# Reading a minibinder's interface with a bacterial cupin

The starting design is an 84-residue helical minibinder that sits across the loops and strands of a bacterial cupin type-2 domain-containing protein. All structures and binding outcomes here are computed, and none has been measured.

Target: MKNFLLISLLGILGLSACQTNQETSTVAQPSSELLIESHLSWNGDSLPAYPEGKPKISIVKVTIPPQAELPKHYHPVINAGVLLKGELTVIDSKGNTLHMKAGDPIVETVNLIHYGKNEGDEPVEIIVVYAGTDGNEIVVKETGETEIHH

Starting design: GPTMEEQRQLIRMYGRQLDALTQQLKDSKGAPDAERASIRAQLRAVNKAQEDSALDLRDQLRASGDPSLVTEEDKNVNLRLGAV

Modelled complex:
């Protein structure tokens, strides 16, 4: 008499997982957090091999005033850092852009022209570690001044 | 053009202006958007002027070929010009 049409048992899966309660206990204890681990620079380029030679580590703290833009440059050595304060925009010569907030790590590009700018309202402070060798520069500025017009 | 020492004085003056404008922007929280945008535009202009002075100082130091002319203060020029 009454027939029913049972159409599709497509259950919606994956919504009943207890994803909203992922926070575990945060008791006081020694801990660590992996901020980044990568074979790639932030733009997706492969990192080069570590160079041969006597190693030299350089750690630099960079301060960038609000609304400042740094000159274009590249690094011939692997370098990585952590943004301590402010918001930083990094732009490479391929047109890729990275936006960083305080606490964000970066694995920077190697042998690729890029620059940083502070579009925010607070000073930027960033720590950068360069893994180089004796005789290597850690920063090479772009040359080729073309401001002269005839 | 400005001498090395004149450029050092300009870099210091611009630095003081940047400090004052940075504080002014901080103190302007809640002010009209146009006022804050004006402060940001001034920051951009002064940052550009300071960079131009720093680049000229570096170029003069390079042209001199005399490392004894480089002061401890001048080292901020190199760090500012490509640290990230």
């Amino acid at each position: 008499m009454k027939n029913f049409l049972l159409i599709s048992l497509l259950g919606i899966l994956g919504l009943s997982a207890c994803q909203t309660n992922q926070e575990t206990s945060t008791v006081a204890q020694p801990s660590s957090e992996l901020l980044i681990e990568s074979h790639l620079s932030w733009n997706g380029d492969s990192l080069p091999a570590y160079p041969e030679g006597k190693p030299k580590i350089s750690i630099v703290k960079v301060t960038i005033p609000p609304q400042a833009e740094l000159p274009k440059h590249y690094h011939p050595v692997i370098n990585a850092g952590v943004l301590l304060k402010g918001e930083l925009t990094v732009i490479d010569s391929k047109g890729n852009t990275l936006h960083m907030k305080a606490g964000d790590p970066i694995v920077e590009t190697v042998n690729l022209i890029h620059y940083g700018k502070n579009e925010g309202d607070e000073p930027v402070e960033i720590i950068v570690v360069y893994a180089g060798t004796d005789g290597n520069e850690i920063v090479v500025k772009e040359t080729g001044e073309t401001e002269i017009h005839h | 053009g400005p001498t090395m020492e004149e450029q050092r004085q300009l870099i210091r003056m611009y630095g003081r202006q940047l400090d004052a404008l940075t504080q002014q922007l901080k103190d302007s929280k809640g002010a009209p958007d146009a006022e804050r945008a004006s402060i940001r535009a001034q920051l951009r202009a002064v940052n550009k002027a300071q960079e131009d002075s720093a680049l000229d100082l570096r170029d003069q130091l390079r042209a001199s070929g005399d490392p004894s002319l480089v002061t401890e203060e001048d080292k901020n020029v190199n760090l500012r010009l490509g640290a990230v």

The binder's first two helices lie against the target's Pro66 to Pro71 loop and its loop carrying Asp121 and Pro123. Helix 3 meets target Pro71 and Lys141, and the binder's tail reaches the strands at target Val62, Leu88, Ile126 and Tyr130. Each round makes one binder substitution in the best design so far.

## 1. Leucine 81 to methionine

Leu81, in helix 3, rests against target Pro71 and Lys141. Consider methionine here, which tends to improve predicted binding. Met81 keeps only the proline contact, and binder Arg58 no longer sits close to the like-charged target Lys141. A flexible, unbranched chain may fit better and ease that repulsion. Met81 is carried forward.

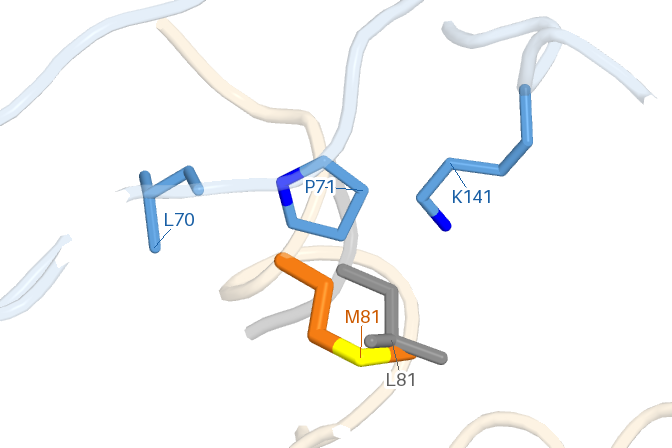
Leucine 81 (gray) to methionine (orange), with target Leu70, Pro71 and Lys141 in blue. Dashes in these pictures mark polar contacts in a single prediction; the text counts only contacts that most of the models share.

## 2. Arginine 40 to threonine

Arg40, in helix 2, lies against target Gln67 and forms a salt bridge with target Asp121. So here's the deal with the threonine variant: it is predicted to bind worse. Thr40 touches the glutamine but loses the salt bridge, the likely cause, and binder Arg58 again approaches target Lys141. Arg40 stays.

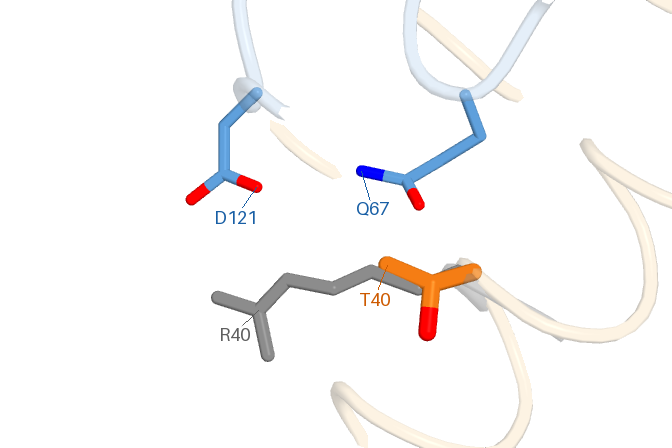
Arginine 40 to threonine, with target Gln67 and Asp121.

## 3. Methionine 81 to phenylalanine

Met81 leans on target Pro71. Assuming the binder acquires phenylalanine here, the complex is expected to be less stable. Phe81 touches the same proline, so the contacts don't explain the drop, though a rigid ring may fit less comfortably. Met81 stays.

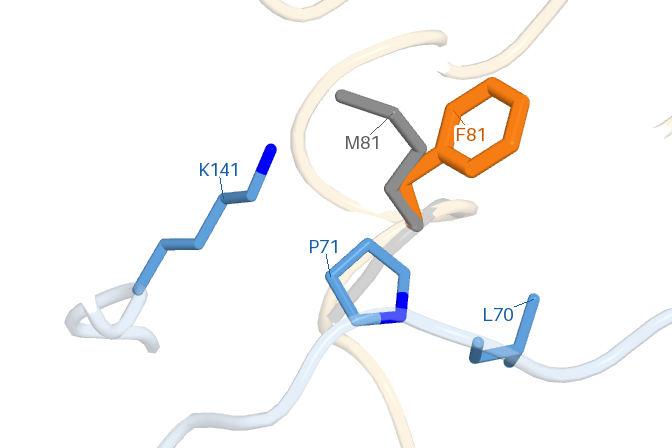
Methionine 81 to phenylalanine, with target Leu70, Pro71 and Lys141.

## 4. Alanine 83 to tryptophan

In the tail, Ala83 nestles against target Val62, and its backbone hydrogen bonds to target Tyr130. Our model estimates that tryptophan diminishes binding. The binder shifts, and Trp83 merely grazes target Lys141. Binder Glu51 leaves target Pro71, while binder Asn78 loses its hydrogen bonds to target Lys141. The ring is probably too bulky for this spot, and Ala83 stays.

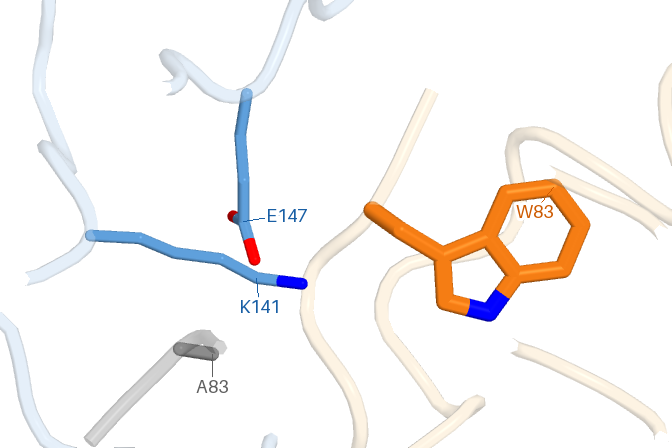
Alanine 83 to tryptophan, with the old binder laid onto the new pose beside target Lys141 and Glu147.

## 5. Glycine 82 to tyrosine

Gly82 ends helix 3 with a backbone hydrogen bond to target His73. Predicted binding with tyrosine is likely about equal to that of the best design so far. Tyr82 keeps the bond and lies against target Pro71, His73, Val139 and Lys141, while binder Arg80 reaches target Val62. However, binder Asn78 loses its hydrogen bonds to target Lys141, perhaps cancelling the gain. Gly82 stays.

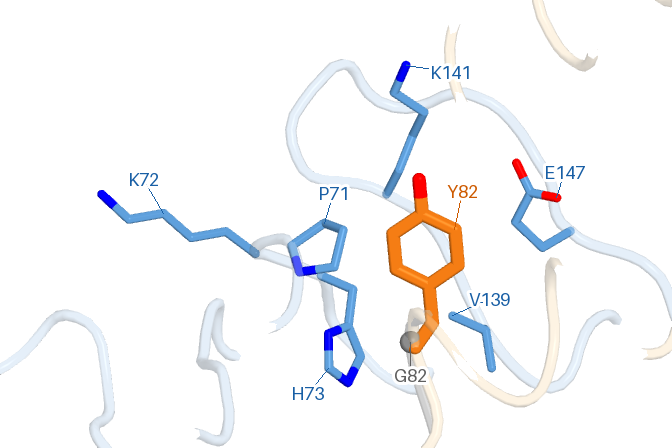
Glycine 82 to tyrosine, with target Pro71, His73, Val139 and Lys141 among the residues drawn.

## 6. Leucine 43 to phenylalanine

Leu43, in helix 2, sits against target Gln67. All told, the phenylalanine variant is predicted to bind far more weakly. The binder cannot be placed reliably, so there are no new contacts to read. The larger ring may crowd the meeting of helix and loop. Leu43 stays.

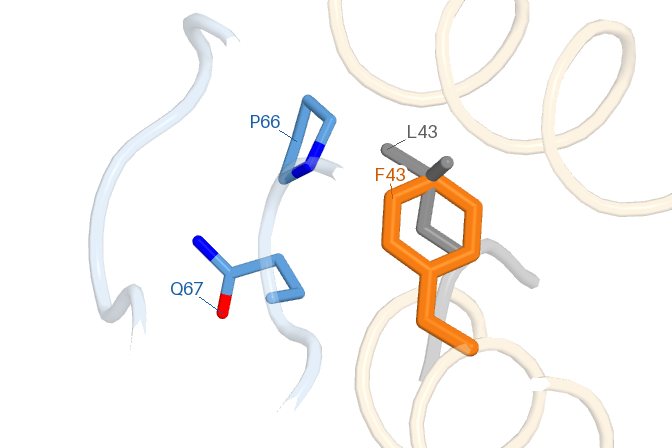
Leucine 43 to phenylalanine, with target Pro66 and Gln67.

## 7. Leucine 25 to lysine

Leu25, in helix 1, touches target Asp121. Consider lysine here, which worsens predicted binding sharply. One might expect a salt bridge, but no trustworthy bound arrangement emerges. Leucine's nonpolar bulk may matter more than another charge, since binder Arg36 and Arg40 already pair with that aspartate. Leu25 stays.

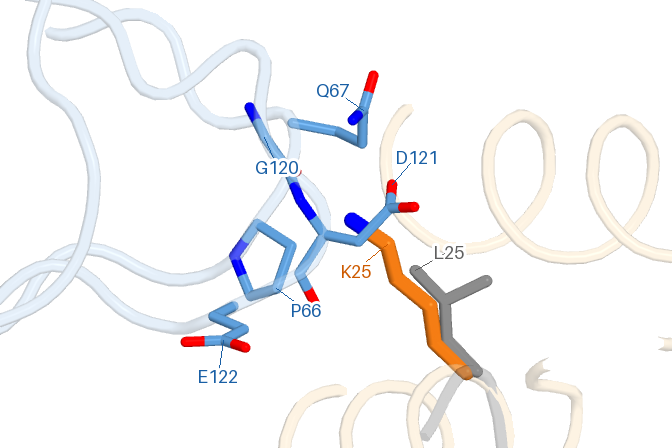
Leucine 25 to lysine, with the variant laid onto the earlier pose beside target Pro66, Gln67 and Gly120 to Glu122.

## 8. Arginine 58 to phenylalanine

Arg58, in helix 2, only brushes target Lys141. Here's the deal with the phenylalanine variant: it is predicted to bind better. Phe58 has no lasting target contact, so the benefit may come from removing a positive charge near that lysine. Elsewhere, binder Arg80 meets target Val62, and the backbone hydrogen bonds from binder Asn78 to target Lys141 and binder Ala83 to target Tyr130 drop out. Phe58 is carried forward with Met81.

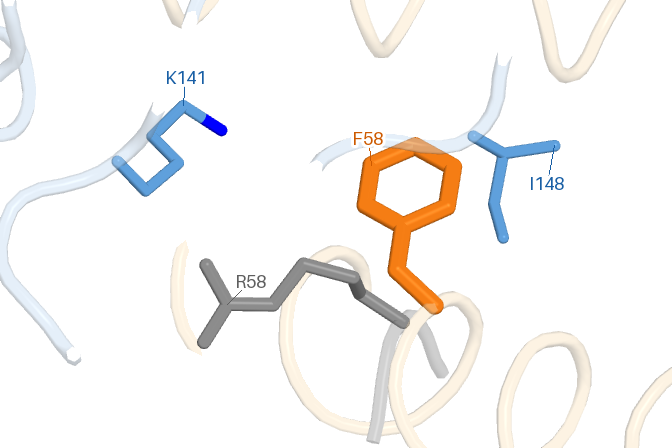
Arginine 58 to phenylalanine, with target Lys141 and Ile148.

## 9. Arginine 62 to glutamate

Binder Arg62, in helix 2, lies along target Glu145 in a salt bridge and hydrogen bonds to the backbone of target Thr146. Assuming the binder acquires glutamate, the modelled complex is about as stable as before. Glu62 holds none of those contacts, which suggests that these links near the target's C-terminus contribute little. Arg62 stays.

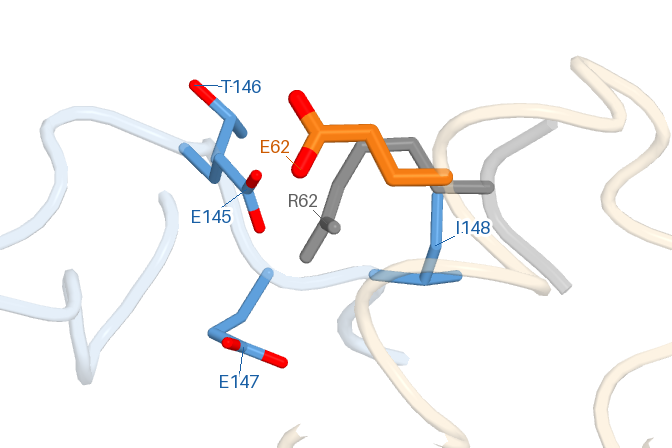
Arginine 62 to glutamate, with target Glu145 to Ile148.

## 10. Leucine 18 to lysine

Leu18, in helix 1, just grazes target Pro65. Our model estimates that lysine greatly diminishes binding. Lys18 actually makes fuller contact with the proline. Binder Asn47 gains a hydrogen bond to the target's Gln67 backbone and binder Ala83 regains its bond to target Tyr130, while binder Arg80 leaves target Val62. These contacts don't explain so large a loss, but a charge in nonpolar surroundings might. Leu18 stays.

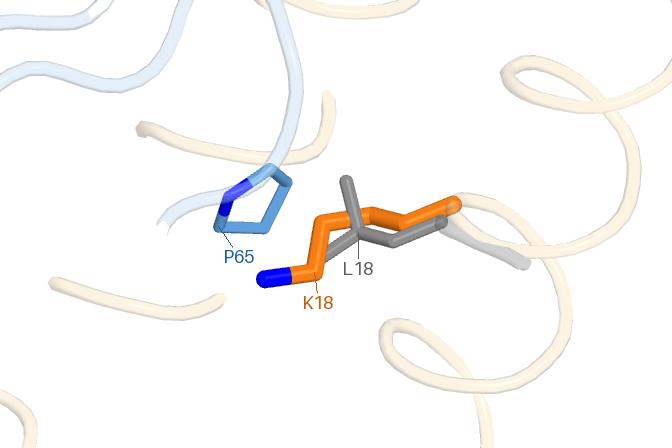
Leucine 18 to lysine, with target Pro65.

## 11. Leucine 18 to alanine

The same leucine, lightly touching target Pro65, is now trimmed to alanine. Predicted binding is likely worse than that of the best design so far. Ala18 makes no consistent target contact. Together with the lysine result, this suggests a need for nonpolar bulk, either to cover the proline or to support the binder's own helices. Leu18 stays.

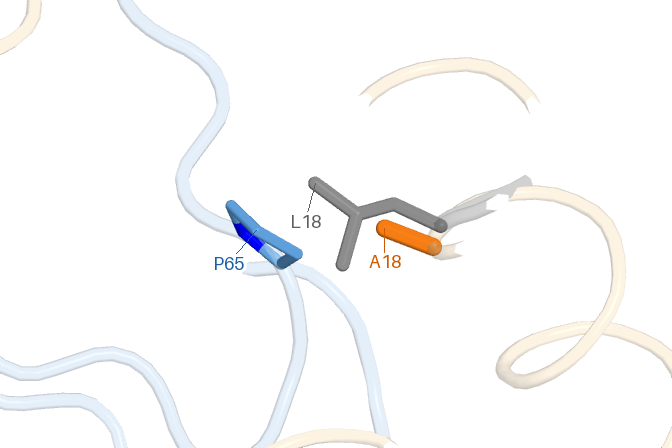
Leucine 18 to alanine, with target Pro65.

## 12. Threonine 22 to asparagine

Thr22, in helix 1, touches both target Pro66 and Pro123. All told, the asparagine variant binds far more weakly in the prediction. Asn22 keeps only target Pro66. Binder Leu79 leaves target Val60 and Ile138, and binder Arg80 leaves target Val62, although the tail gains backbone hydrogen bonds to target Tyr130 and His73. Threonine's branched, methyl-bearing side chain probably suits the proline rings better than a polar amide. Thr22 stays.

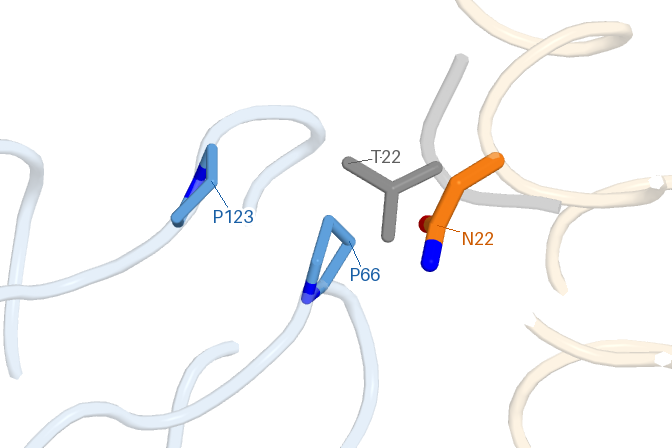
Threonine 22 to asparagine, with target Pro66 and Pro123.

## 13. Arginine 40 to asparagine

Arg40 still spans target Gln67 and Asp121. Consider asparagine, which tends to worsen predicted binding. Asn40 keeps the glutamine contact, and binder Leu25 picks up target Pro66, but the salt bridge is gone. Like threonine, asparagine is short and neutral, which likely explains the loss. Arg40 stays.

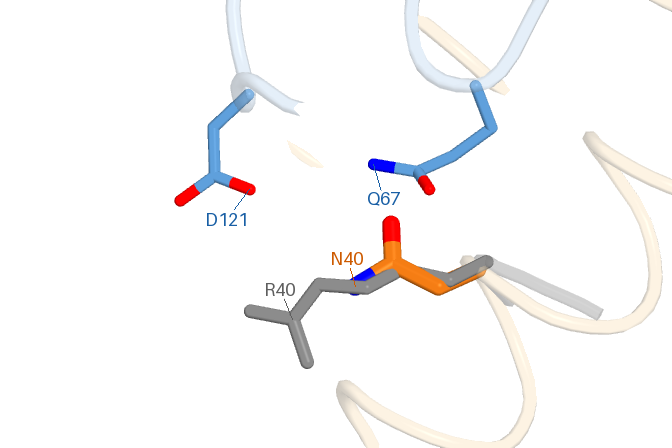
Arginine 40 to asparagine, with target Gln67 and Asp121.

## 14. Arginine 62 to asparagine

Binder Arg62 engages target Glu145 and Thr146. So here's the deal with the asparagine variant: its predicted binding is about the same. Asn62 only skims those residues, again suggesting that this salt bridge is dispensable. Arg62 stays.

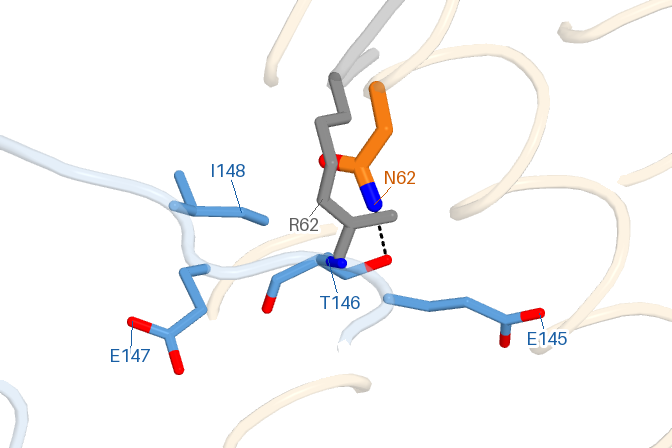
Arginine 62 to asparagine, with target Glu145 to Ile148.

## 15. Arginine 80 to alanine

Arg80, in helix 3, rests on target Val62. Assuming the binder acquires alanine, the complex is expected to be more stable. Ala80 only brushes target Val62 and Leu70, but binder Ala83 recovers its backbone hydrogen bond to target Tyr130. Removing a long, charged side chain from a nonpolar patch may let the tail settle. Ala80 is carried forward with Phe58 and Met81.

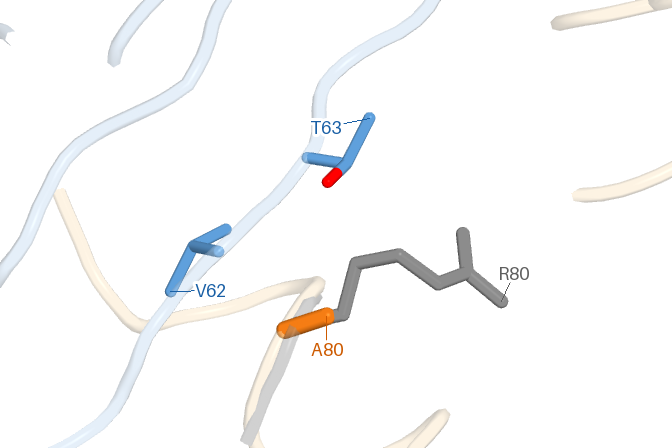
Arginine 80 to alanine, with target Val62 and Thr63.

## 16. Aspartate 59 to glutamate

Asp59, in helix 2, has no regular partner on the target. Our model estimates that glutamate leaves binding essentially unchanged. Glu59 finds no partner either, so the same charge on a longer chain seems to add nothing. Asp59 stays.

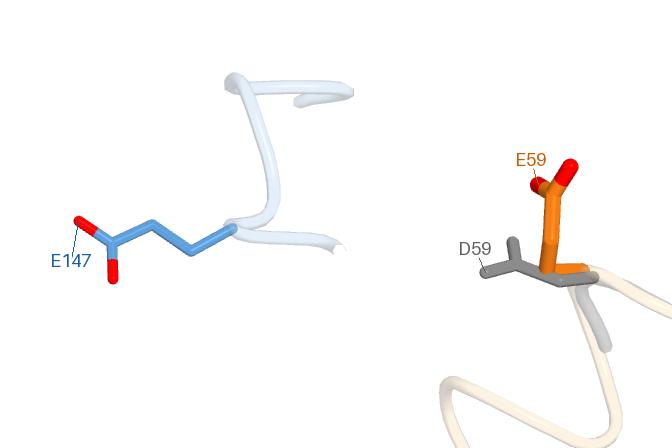
Aspartate 59 to glutamate, with target Glu147.

## 17. Lysine 29 to histidine

Lys29, in the loop after helix 1, makes no sustained target contact. Predicted binding with histidine likely matches that of the best design so far. His29 is just as unengaged, presumably because the position lies outside the working interface. Lys29 stays.

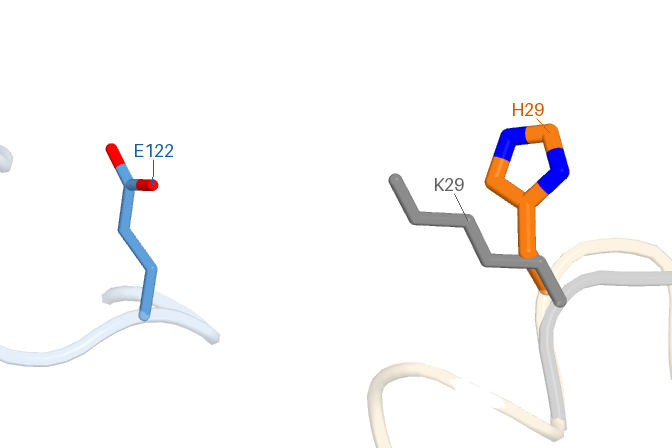
Lysine 29 to histidine, with target Glu122.

## 18. Arginine 40 to proline

Arg40 enters this round touching target Gln67 and paired with target Asp121. All told, the proline variant is predicted to bind more weakly. Pro40 retains only the glutamine contact. Proline can strain a helix, but the missing salt bridge, common to all three replacements, is the simpler explanation. Arg40 stays.

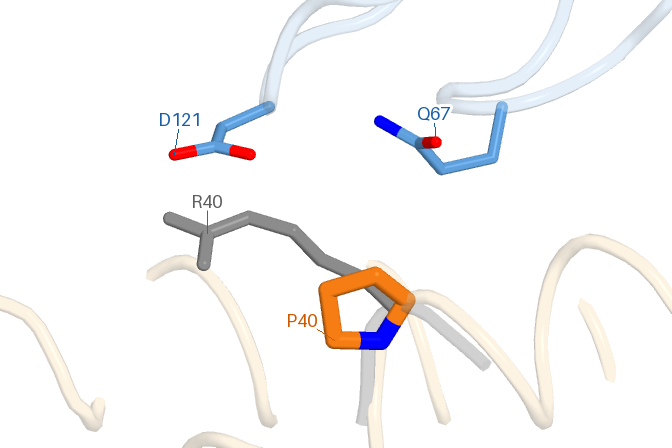
Arginine 40 to proline, with target Gln67 and Asp121.

## The best design and what this target wants

The best design overall combines leucine 81 to methionine, arginine 58 to phenylalanine and arginine 80 to alanine. It is predicted to bind far better than the start, with a confidently modelled interface.

Final design: GPTMEEQRQLIRMYGRQLDALTQQLKDSKGAPDAERASIRAQLRAVNKAQEDSALDLFDQLRASGDPSLVTEEDKNVNLAMGAV

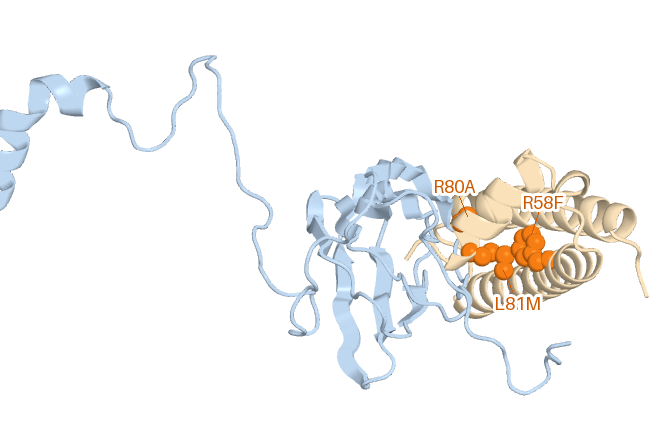
The final complex, with the target pale blue, the binder pale orange, and binder Phe58, Ala80 and Met81 as orange spheres.

Along the target's loops, the predictions favor leucines at binder positions 18, 25 and 43, threonine at 22 against target Pro66 and Pro123, and arginine at 40 to reach target Asp121. Binder Arg36, Arg44, Asn47 and Glu51 also line this face, though no substitution tests them.

At the other end, they favor small side chains at binder positions 80 and 83 near target Val62, flexible methionine at 81 on target Pro71, and uncharged phenylalanine over arginine at 58. Binder Leu79 and Val84, also untested, cover nonpolar target residues, while the backbones of binder Asn78, Gly82 and Ala83 hydrogen bond to target Lys141, His73 and Tyr130, respectively.

In the binder, the predictions argue against lysine at 18 or 25, alanine at 18, asparagine at 22, aromatic rings at 43, 81 or 83, and giving up the salt bridge at 40. The substitutions tried at 29, 59, 62 and 82 make little predicted difference, even where they visibly add or remove contacts.